# Designing a nanobody against a PqqD family protein

The target is a PqqD family protein from Bacillaceae: MKKKIYILKKDIFFDKNPEGIFILSPKGETLILDDEVAMVIWKEFNENSHLTNENLVGKLLIDFNLDVTFKERVENDVTRFFAELLNHGLIEEREYELHESIH

The starting nanobody, numbered sequentially like the target: QVQLVESGGALVQPGGSLRLSCAASGFDFSDYALRWYRQAPGKEREWVAGISYLGGSKKYEDSVKGRFTISRDDARNTVYLQMNSLKPEDTAVYYCAKDDGRFGIAIGMYWGQGTQVTVSS

Modelled complex:
């Protein structure tokens, strides 16, 4: 079974204030994360060695009191959010393959 | 074309209430966080409130907490600011804003033209 993990790049500079999180990307852009969903995702990256789509979806459903009917929406949003962070050079994607061999 | 049009600003006495509206068009409204800012004469524009695209989570600047309520109606592409217990220091031009990116990631913002709120006896 193939799994994708996402890891925050080292030495990303950011600053928090009540308005949001201001991030200096490796590409020299200043990004603003000014939505509660985006800010929760950023916090998770900073508190964990890696994230998976599944783990983050579960946390978002809980944190925002969303029932299971939102699961597909949240899965799609997380996938697109990770794509944006990858595009801005803030995270790395790695693929981990579980071996199915039996001894 | 992205458009944000604020309305509902008026002259009101201290302790009064107003409801501001921001009609939006030209983008997929439900994918974006919406925010209110204000600018008093001679001061920098300051953040007032924000509402998440997902689940409707709300944030407020400390001085308006408990008095102002942000809300959104995705079916009408509209964000609101209910302002209660208004004070003279709330006098400002109020602006609606959206991120230039979806899901709360932005390099810049789009702004409306503003609506004047004046709190004076």
């Amino acid at each position: 079974m193939k799994k994708k993990i996402y890891i925050l790049k080292k030495d990303i500079f950011f600053d928090k204030n009540p308005e949001g999180i201001f991030i200096l990307s490796p590409k020299g852009e200043t990004l603003i994360l000014d939505d509660e969903v985006a800010m929760v995702i950023w916090k998770e990256f900073n508190e964990n060695s890696h994230l998976t789509n599944e783990n983050l979806v579960g946390k978002l459903l809980i944190d925002f009191n969303l029932d299971v009917t939102f699961k597909e929406r949240v899965e799609n949003d997380v996938t697109r959010f990770f794509a944006e962070l990858l595009n801005h050079g803030l995270i790395e994607e790695r693929e981990y393959e579980l071996h199915e061999s039996i001894h | 074309q992205v458009q944000l049009v604020e309305s509902g600003g008026a002259l009101v006495q201290p302790g009064g209430s107003l409801r501001l509206s921001c009609a939006a068009s030209g983008f997929d409204f439900s994918d974006y966080a919406l925010r209110w800012y204000r600018q008093a004469p001679g001061k920098e524009r300051e953040w007032v409130a924000g509402i998440s695209y997902l689940g409707g989570s709300k944030k407020y600047e400390d001085s308006v907490k408990g008095r102002f309520t942000i809300s959104r109606d995705d079916a009408r592409n509209t964000v609101y600011l209910q302002m209660n217990s208004l004070k003279p220091e709330d006098t400002a031009v109020y602006y609606c804003a959206k991120d230039d990116g979806r899901f709360g990631i932005a390099i810049g913002m789009y702004w409306g033209q503003g609506t004047q709120v004046t709190v004076s006896s």

All structures and binding outcomes here are computed predictions, not measurements.

## Step 1

Binder Phe103, in the CDR3 loop, rests against target Asp77 and Arg80. Would you keep phenylalanine 103 to asparagine or drop it?

Drop it; predicted binding suffers badly, and no reliable pose emerges. A small amide probably cannot replace the ring's packing in this loop arrangement. The starting design remains the reference, the best so far.

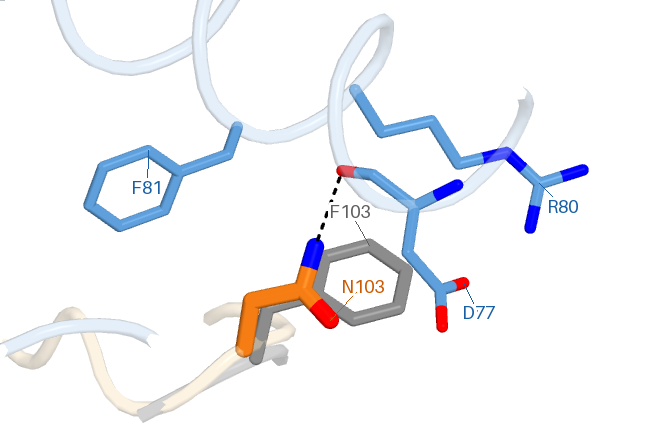
Phenylalanine 103 (gray) to asparagine (orange), with target Asp77, Arg80 and Phe81 (blue). Each close-up shows one of several predicted models, with close polar atoms joined by dashes; a bond that most other predictions lack is treated as absent in the text.

## Step 2

Would phenylalanine 103 to glycine, removing the side chain that meets target Asp77 and Arg80, be a move backward?

Yes, modelled binding worsens sharply, and the pose is uncertain. Nothing in this variant seems to make up for the lost packing.

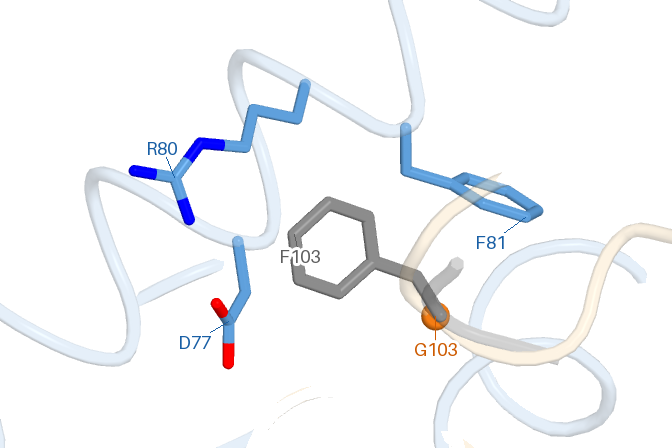
Phenylalanine 103 to glycine, with target Asp77, Arg80 and Phe81.

## Step 3

Beside binder Phe103, Gly104 forms a backbone hydrogen bond with target Asp34. Does binding survive phenylalanine 103 to glycine plus glycine 104 to tyrosine?

No, it is predicted to weaken greatly, with no dependable pose. Moving the ring along by one position may both cost packing and strain the backbone.

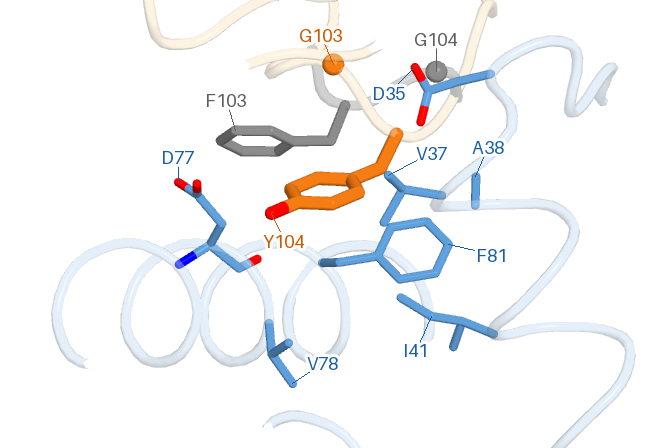
Phenylalanine 103 to glycine and glycine 104 to tyrosine, with target Asp35, Val37, Asp77 and Phe81.

## Step 4

In CDR2, Tyr53 touches target Asp35 and Val37, while binder Ala106 pairs backbones with target Ile32. Does tyrosine 53 to serine with alanine 106 to serine lose affinity?

Yes, much of the predicted affinity is lost, and the binder's placement is unclear. The missing ring is a plausible cause, though this step cannot separate the substitutions.

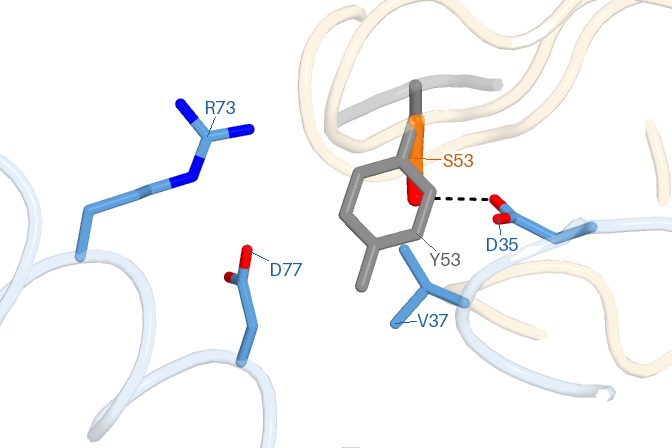
Tyrosine 53 to serine, with target Asp35, Val37, Arg73 and Asp77.

## Step 5

Binder Leu54, in CDR2, sits against target Val37 and Leu66. Is the leucine 54 to tyrosine variant worse at binding than the reference?

Yes, it is predicted to be worse, and its pose is unsettled. This hydrophobic patch may suit leucine better than a larger, polar-tipped ring.

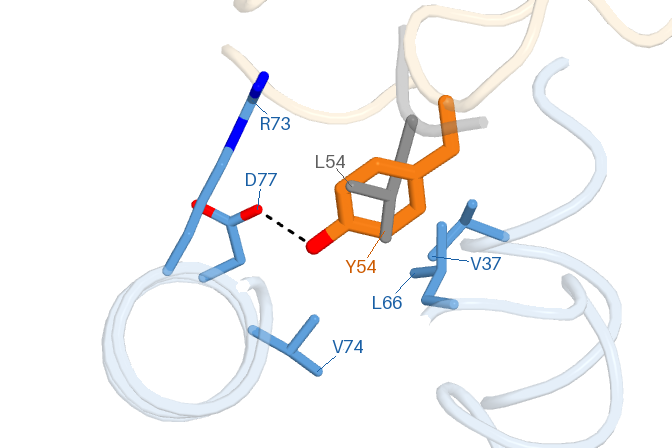
Leucine 54 to tyrosine, with target Val37, Leu66 and Val74.

## Step 6

Binder Tyr53 covers target Asp35 and Val37, and its backbone hydrogen-bonds to that aspartate. Would you keep tyrosine 53 to leucine?

Drop it; computed binding suffers. No trustworthy pose shows why, but hydrophobicity alone appears insufficient here.

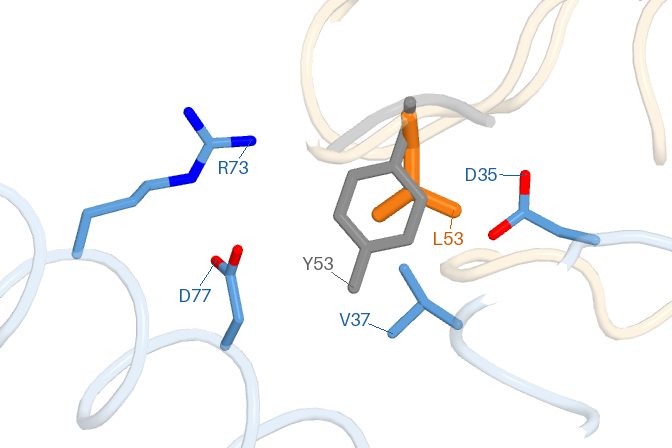
Tyrosine 53 to leucine, with target Asp35, Val37, Arg73 and Asp77.

## Step 7

In CDR3, Phe103 meets target Asp77 and Arg80, and Ile107 meets target His88. Would phenylalanine 103 to aspartate with isoleucine 107 to glutamine set the binder back?

Yes, expected binding worsens greatly. The pose is unresolved, but the new carboxylate might repel target Asp77.

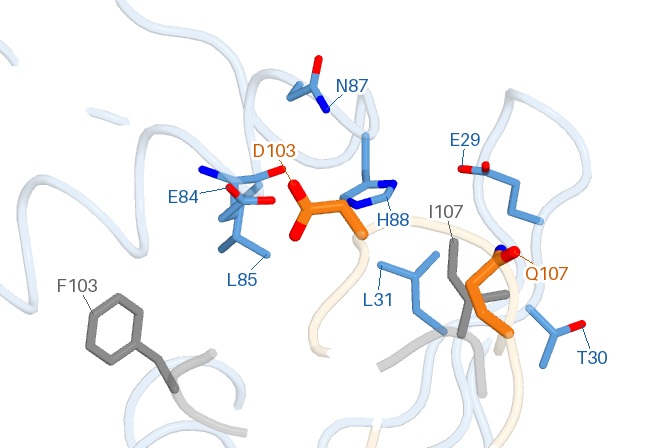
Phenylalanine 103 to aspartate and isoleucine 107 to glutamine, laid onto the reference pose, with target Leu31, Glu84 and His88.

## Step 8

Binder Ser30, in CDR1, bonds through its backbone to target Arg73; binder Ala33 and Ser52 contact target Asp35; and binder Ile107 touches target His88. Does binding survive serine 30 to glutamine, alanine 33 to lysine, serine 52 to lysine and isoleucine 107 to valine?

No, modelled binding weakens severely, leaving no convincing pose. Despite their complementary charge, two lysines may crowd the space around target Asp35.

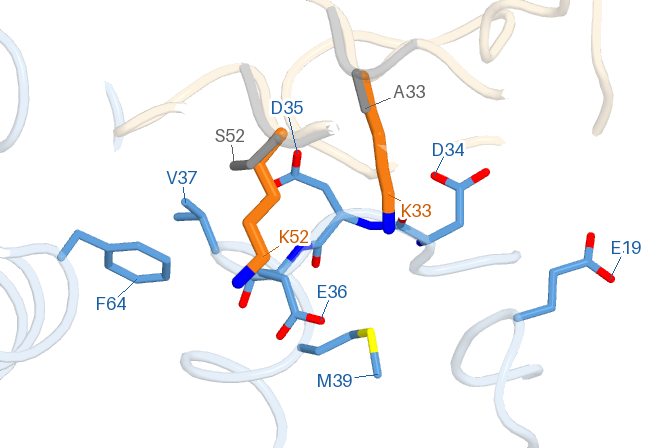
Alanine 33 and serine 52 to lysine, laid onto the reference pose, with target Asp34, Asp35 and Glu36.

## Step 9

Binder Ser57, in CDR2, touches target Glu36 and Phe64. In CDR3, Phe103 and Ile107 lie against helical target residues, while Met109 grazes target Glu19, Ile32 and Asp34. Is affinity lost with serine 57 to tyrosine, phenylalanine 103 to tyrosine, isoleucine 107 to threonine and methionine 109 to leucine?

No, predicted affinity is about the same, so the reference stays. Binder Tyr103 retains the ring's packing and adds a hydrogen bond to target Arg80. The other three positions lose some contact, so gains and losses may cancel.

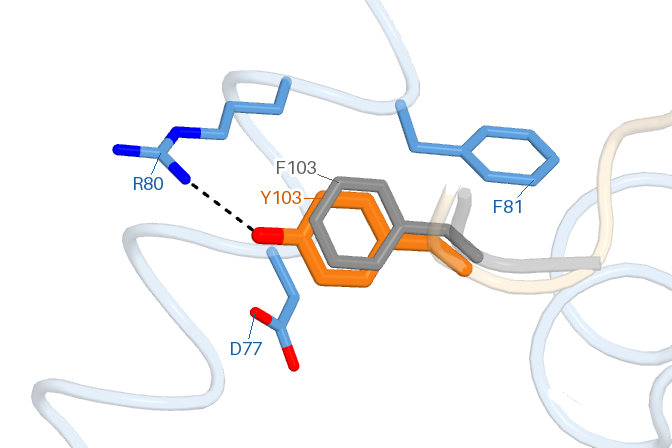
Phenylalanine 103 to tyrosine, with target Asp77, Arg80 and Phe81.

## Step 10

Binder Ile105 nestles against target Leu33, Phe81 and Glu84. Binder Arg102 and Phe103 lie by target Arg80, and binder Ser57 by target Glu36. Is binding worse with serine 57 to lysine, arginine 102 to isoleucine, phenylalanine 103 to leucine and isoleucine 105 to glutamate?

Yes, it is predicted to be far worse, with no clear pose. One suspect is binder Glu105, which brings a negative charge to a largely hydrophobic site beside target Glu84.

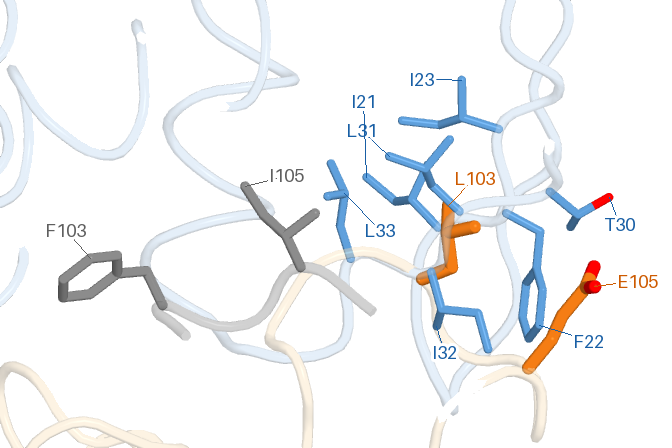
Phenylalanine 103 to leucine and isoleucine 105 to glutamate, laid onto the reference pose, with target Leu31, Ile32 and Leu33.

## Step 11

Binder Ser57 contacts target Glu36 and Phe64, whereas binder Met109 only skims the surface. Would you keep serine 57 to tyrosine with methionine 109 to isoleucine?

Drop them; predicted binding suffers. Binder Tyr57 meets target Glu36 but not Phe64, and binder Ile109 just brushes target Ile32. The lost contact may go uncompensated here.

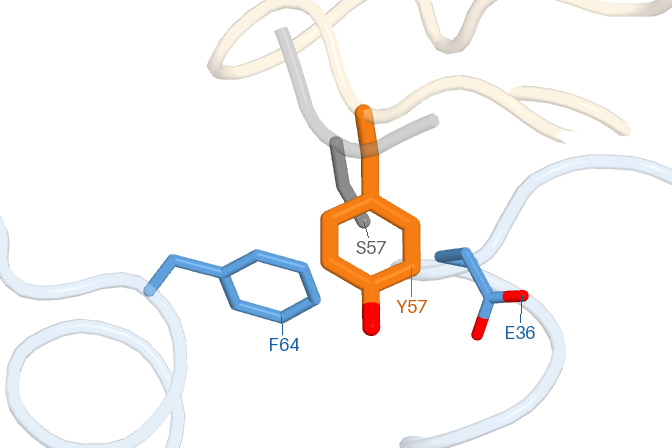
Serine 57 to tyrosine, with target Glu36 and Phe64.

## Step 12

Binder Phe103 leans on target Asp77 and Arg80, and binder Ile105 on target Leu33, Phe81 and Glu84. Would phenylalanine 103 to histidine with isoleucine 105 to valine be a move backward?

Yes, computed binding worsens, and the pose is doubtful. Both replacements are smaller and less hydrophobic, which may loosen CDR3's packing.

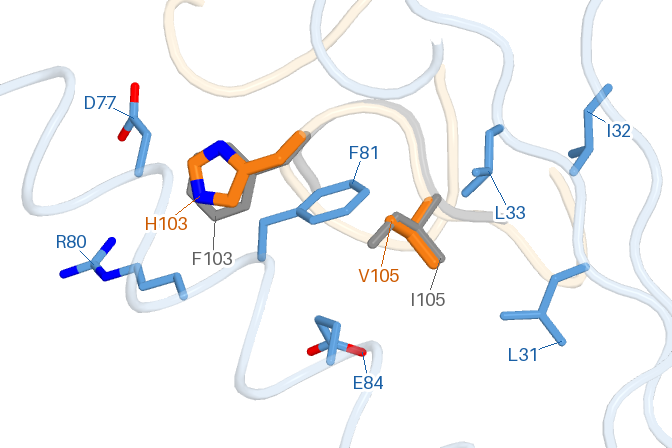
Phenylalanine 103 to histidine and isoleucine 105 to valine, with target Leu33, Asp77, Arg80 and Phe81.

## Step 13

Binder Ser57 adjoins target Glu36 and Phe64, and Asp99 in CDR3 sits near the like-charged target Asp34. Does binding survive serine 57 to arginine plus aspartate 99 to tyrosine?

Yes, and it is predicted to improve, making this the new reference. Binder Arg57 keeps the packing, forms a salt bridge with target Glu36 and hydrogen-bonds to the backbone of target Asp63. Binder Tyr99 lies against target Ile32 and Asp34 and hydrogen-bonds to Glu19. Binder Tyr53 also gains contacts with target Arg73 and Asp77. Both substitutions plausibly suit this acidic surface, one adding attraction and the other removing repulsion, but their shares are unknown.

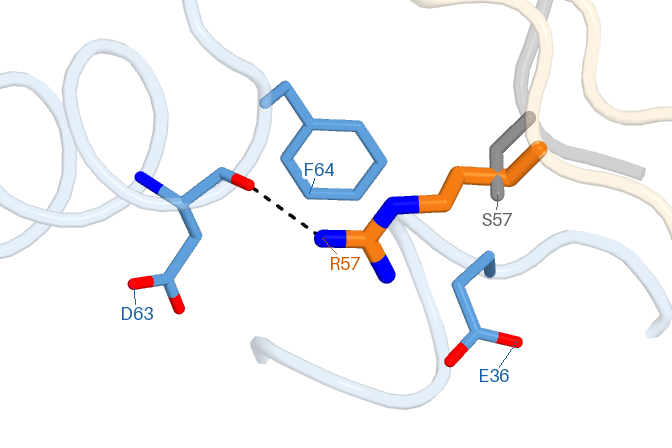
Serine 57 to arginine, with target Glu36, Asp63 and Phe64.

## Step 14

Binder Ser30 and Asp31 hold target Arg73 by a backbone hydrogen bond and a salt bridge; binder Phe103 meets target Asp77 and Arg80; and binder Ala106 pairs with target Ile32. Is affinity lost with serine 30 to glycine, aspartate 31 to leucine, phenylalanine 103 to leucine and alanine 106 to isoleucine?

Yes, predicted affinity falls steeply. The binder adopts a different pose, with its Leu31 against target Asp35, Val37 and Asp77, and its Leu103 and Ile106 making no lasting contact. Disturbing two loops at once may undo the original fit.

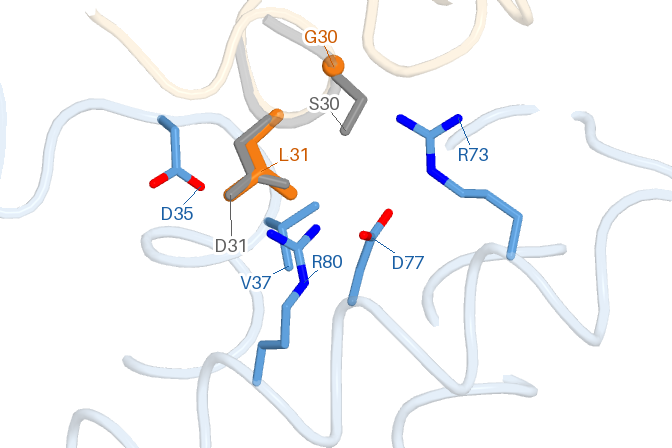
Serine 30 to glycine and aspartate 31 to leucine, with the old binder laid onto the new pose, near target Asp35, Val37, Arg73 and Asp77.

## Step 15

Binder Ala106 shares a backbone hydrogen bond with Ile32 on a target strand. Is the alanine 106 to serine variant worse than the reference?

No, it is predicted to bind better and becomes the reference. Binder Ser106 only grazes target Ile32, but CDR3 rearranges. Its Arg102 gains a salt bridge to target Asp77 while nearing the like-charged Arg73, and its Phe103 takes over from Gly104 in bonding to target Asp34. Some packing is also lost, so the contacts do not clearly explain the gain.

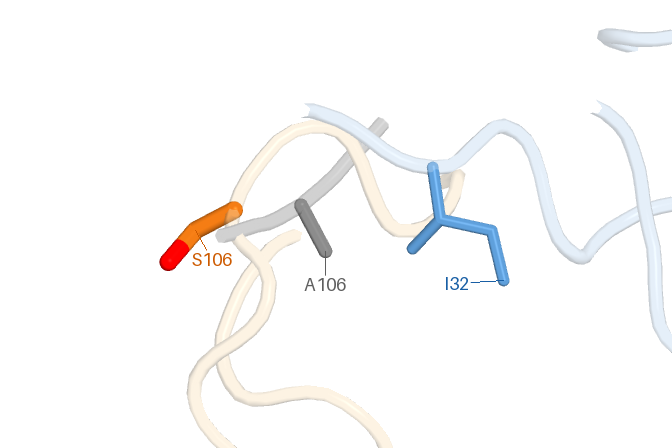
Alanine 106 to serine, with target Ile32.

## Step 16

Binder Ser52 hydrogen-bonds to target Asp35, and binder Tyr53 now spans target Asp35, Val37, Arg73 and Asp77. Would you keep serine 52 to tyrosine with tyrosine 53 to methionine?

Drop them; modelled binding suffers heavily, and the binder cannot be placed reliably. A ring may not fit at position 52, and methionine lacks the flat face and hydroxyl that position 53 offered.

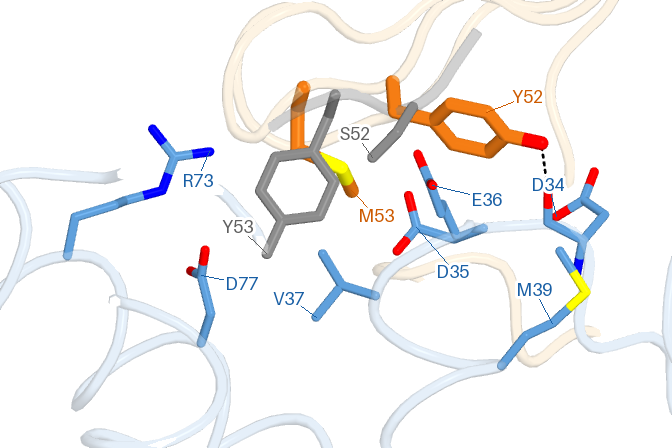
Serine 52 to tyrosine and tyrosine 53 to methionine, with target Asp35, Val37, Arg73 and Asp77.

## Step 17

Binder Tyr99 contacts target Glu19, Ile32 and Asp34. Binder Phe103 now sits against target Val37, Ala38 and Phe81, binder Ile107 lies along target Thr30 to Ile32, and binder Met109 has no consistent partner. Would tyrosine 99 to glycine, phenylalanine 103 to glycine, isoleucine 107 to threonine and methionine 109 to tyrosine be a move backward?

No, they are a predicted move forward, and all four enter the reference. Binder Tyr109 covers target Ile32 and Asp34, as binder Tyr99 did, and hydrogen-bonds to that aspartate. Binder Thr107 touches target Leu31, and both glycines make little contact. Removing the ring at 99 may make room for one at 109. Glycine at 103 was costly in step 2, so its effect apparently depends on the surrounding sequence.

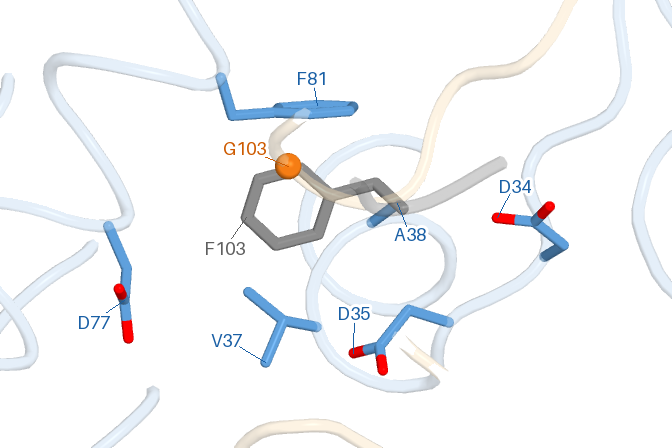
Phenylalanine 103 to glycine, with target Asp34, Val37, Ala38 and Phe81.

## Step 18

Binder Gly55, in CDR2, makes no persistent contact with the target. Does binding survive glycine 55 to arginine intact?

Yes, predicted binding is about unchanged, and the reference stays. The arginine reaches target Phe64 and Leu66, but ordering a long side chain may offset that packing.

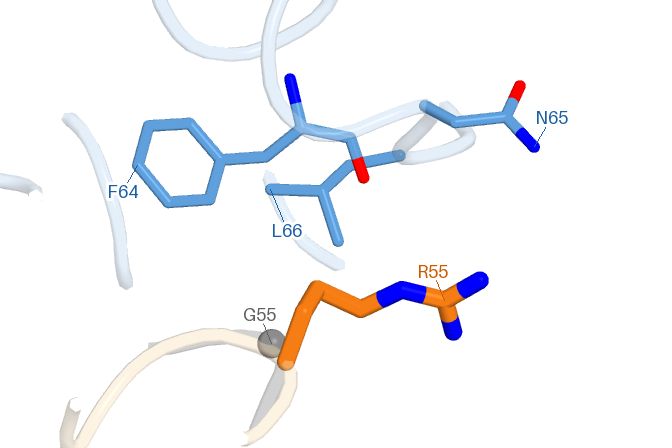
Glycine 55 to arginine, with target Phe64, Asn65 and Leu66.

## Step 19

Binder Ser106 now pairs backbones with target Ile32 and hydrogen-bonds to target Asp34. Does the serine 106 to glycine variant lose affinity?

No, computed affinity is preserved, though the substitution is not carried forward. The backbone bond remains while the bond to target Asp34 goes. The hydroxyl may be dispensable here, or shifted contacts at binder Asp31 and Tyr53 may compensate.

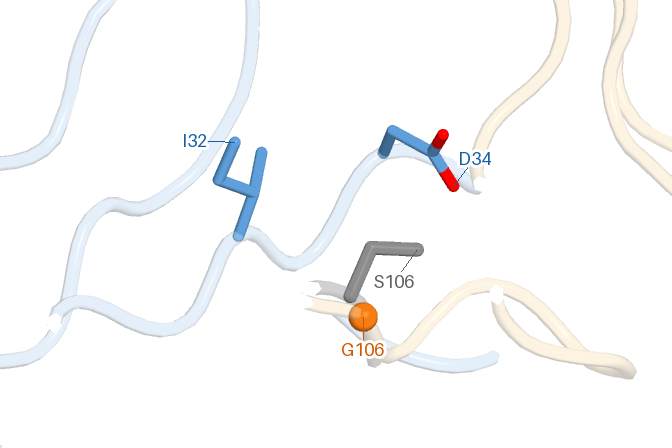
Serine 106 to glycine, with target Ile32 and Asp34.

## What this target wants

The best design comes from step 17 and is predicted to bind far better than the start: QVQLVESGGALVQPGGSLRLSCAASGFDFSDYALRWYRQAPGKEREWVAGISYLGGRKKYEDSVKGRFTISRDDARNTVYLQMNSLKPEDTAVYYCAKGDGRGGISTGYYWGQGTQVTVSS

It carries Arg57, Gly99, Gly103, Ser106, Thr107 and Tyr109, and its interface is modelled with confidence.

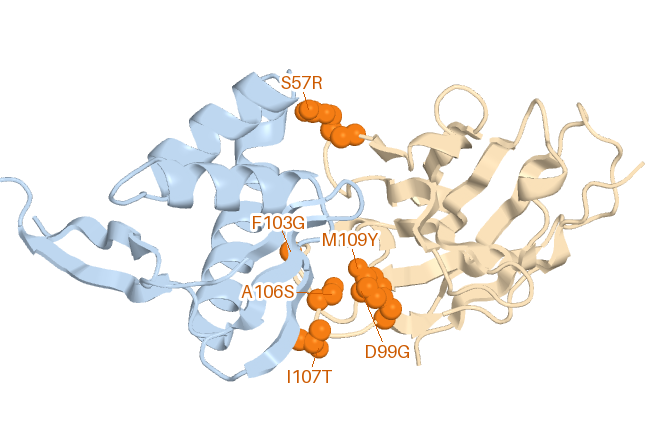
The final complex, with the target pale blue, the binder pale orange and side chains that differ from the start as orange spheres.

The predictions favor a binder that complements the target's acidic Asp34, Asp35 and Glu36: small residues at binder positions 33 and 52, tyrosine at 53, arginine at 57, and a tyrosine at 99 or 109. They also favor aliphatic packing, with binder Leu54 against target Val37 and Leu66, and binder Ile105 among target Leu31, Leu33, Phe81 and Leu85. Small residues at binder positions 104 and 106 pair backbones with target Asp34 and Ile32. At the edges, binder Asp31 meets a target arginine, and the untested framework residues Tyr37 and Trp47 hold target Glu19.

The predictions disfavor losing the ring at binder position 53, placing tyrosine at 54, or stripping the ring from 103 without other changes that support CDR3. Bulk at 33 or 52 and a negative charge at 99 or 105 also look best avoided, although that evidence comes only from combined substitutions.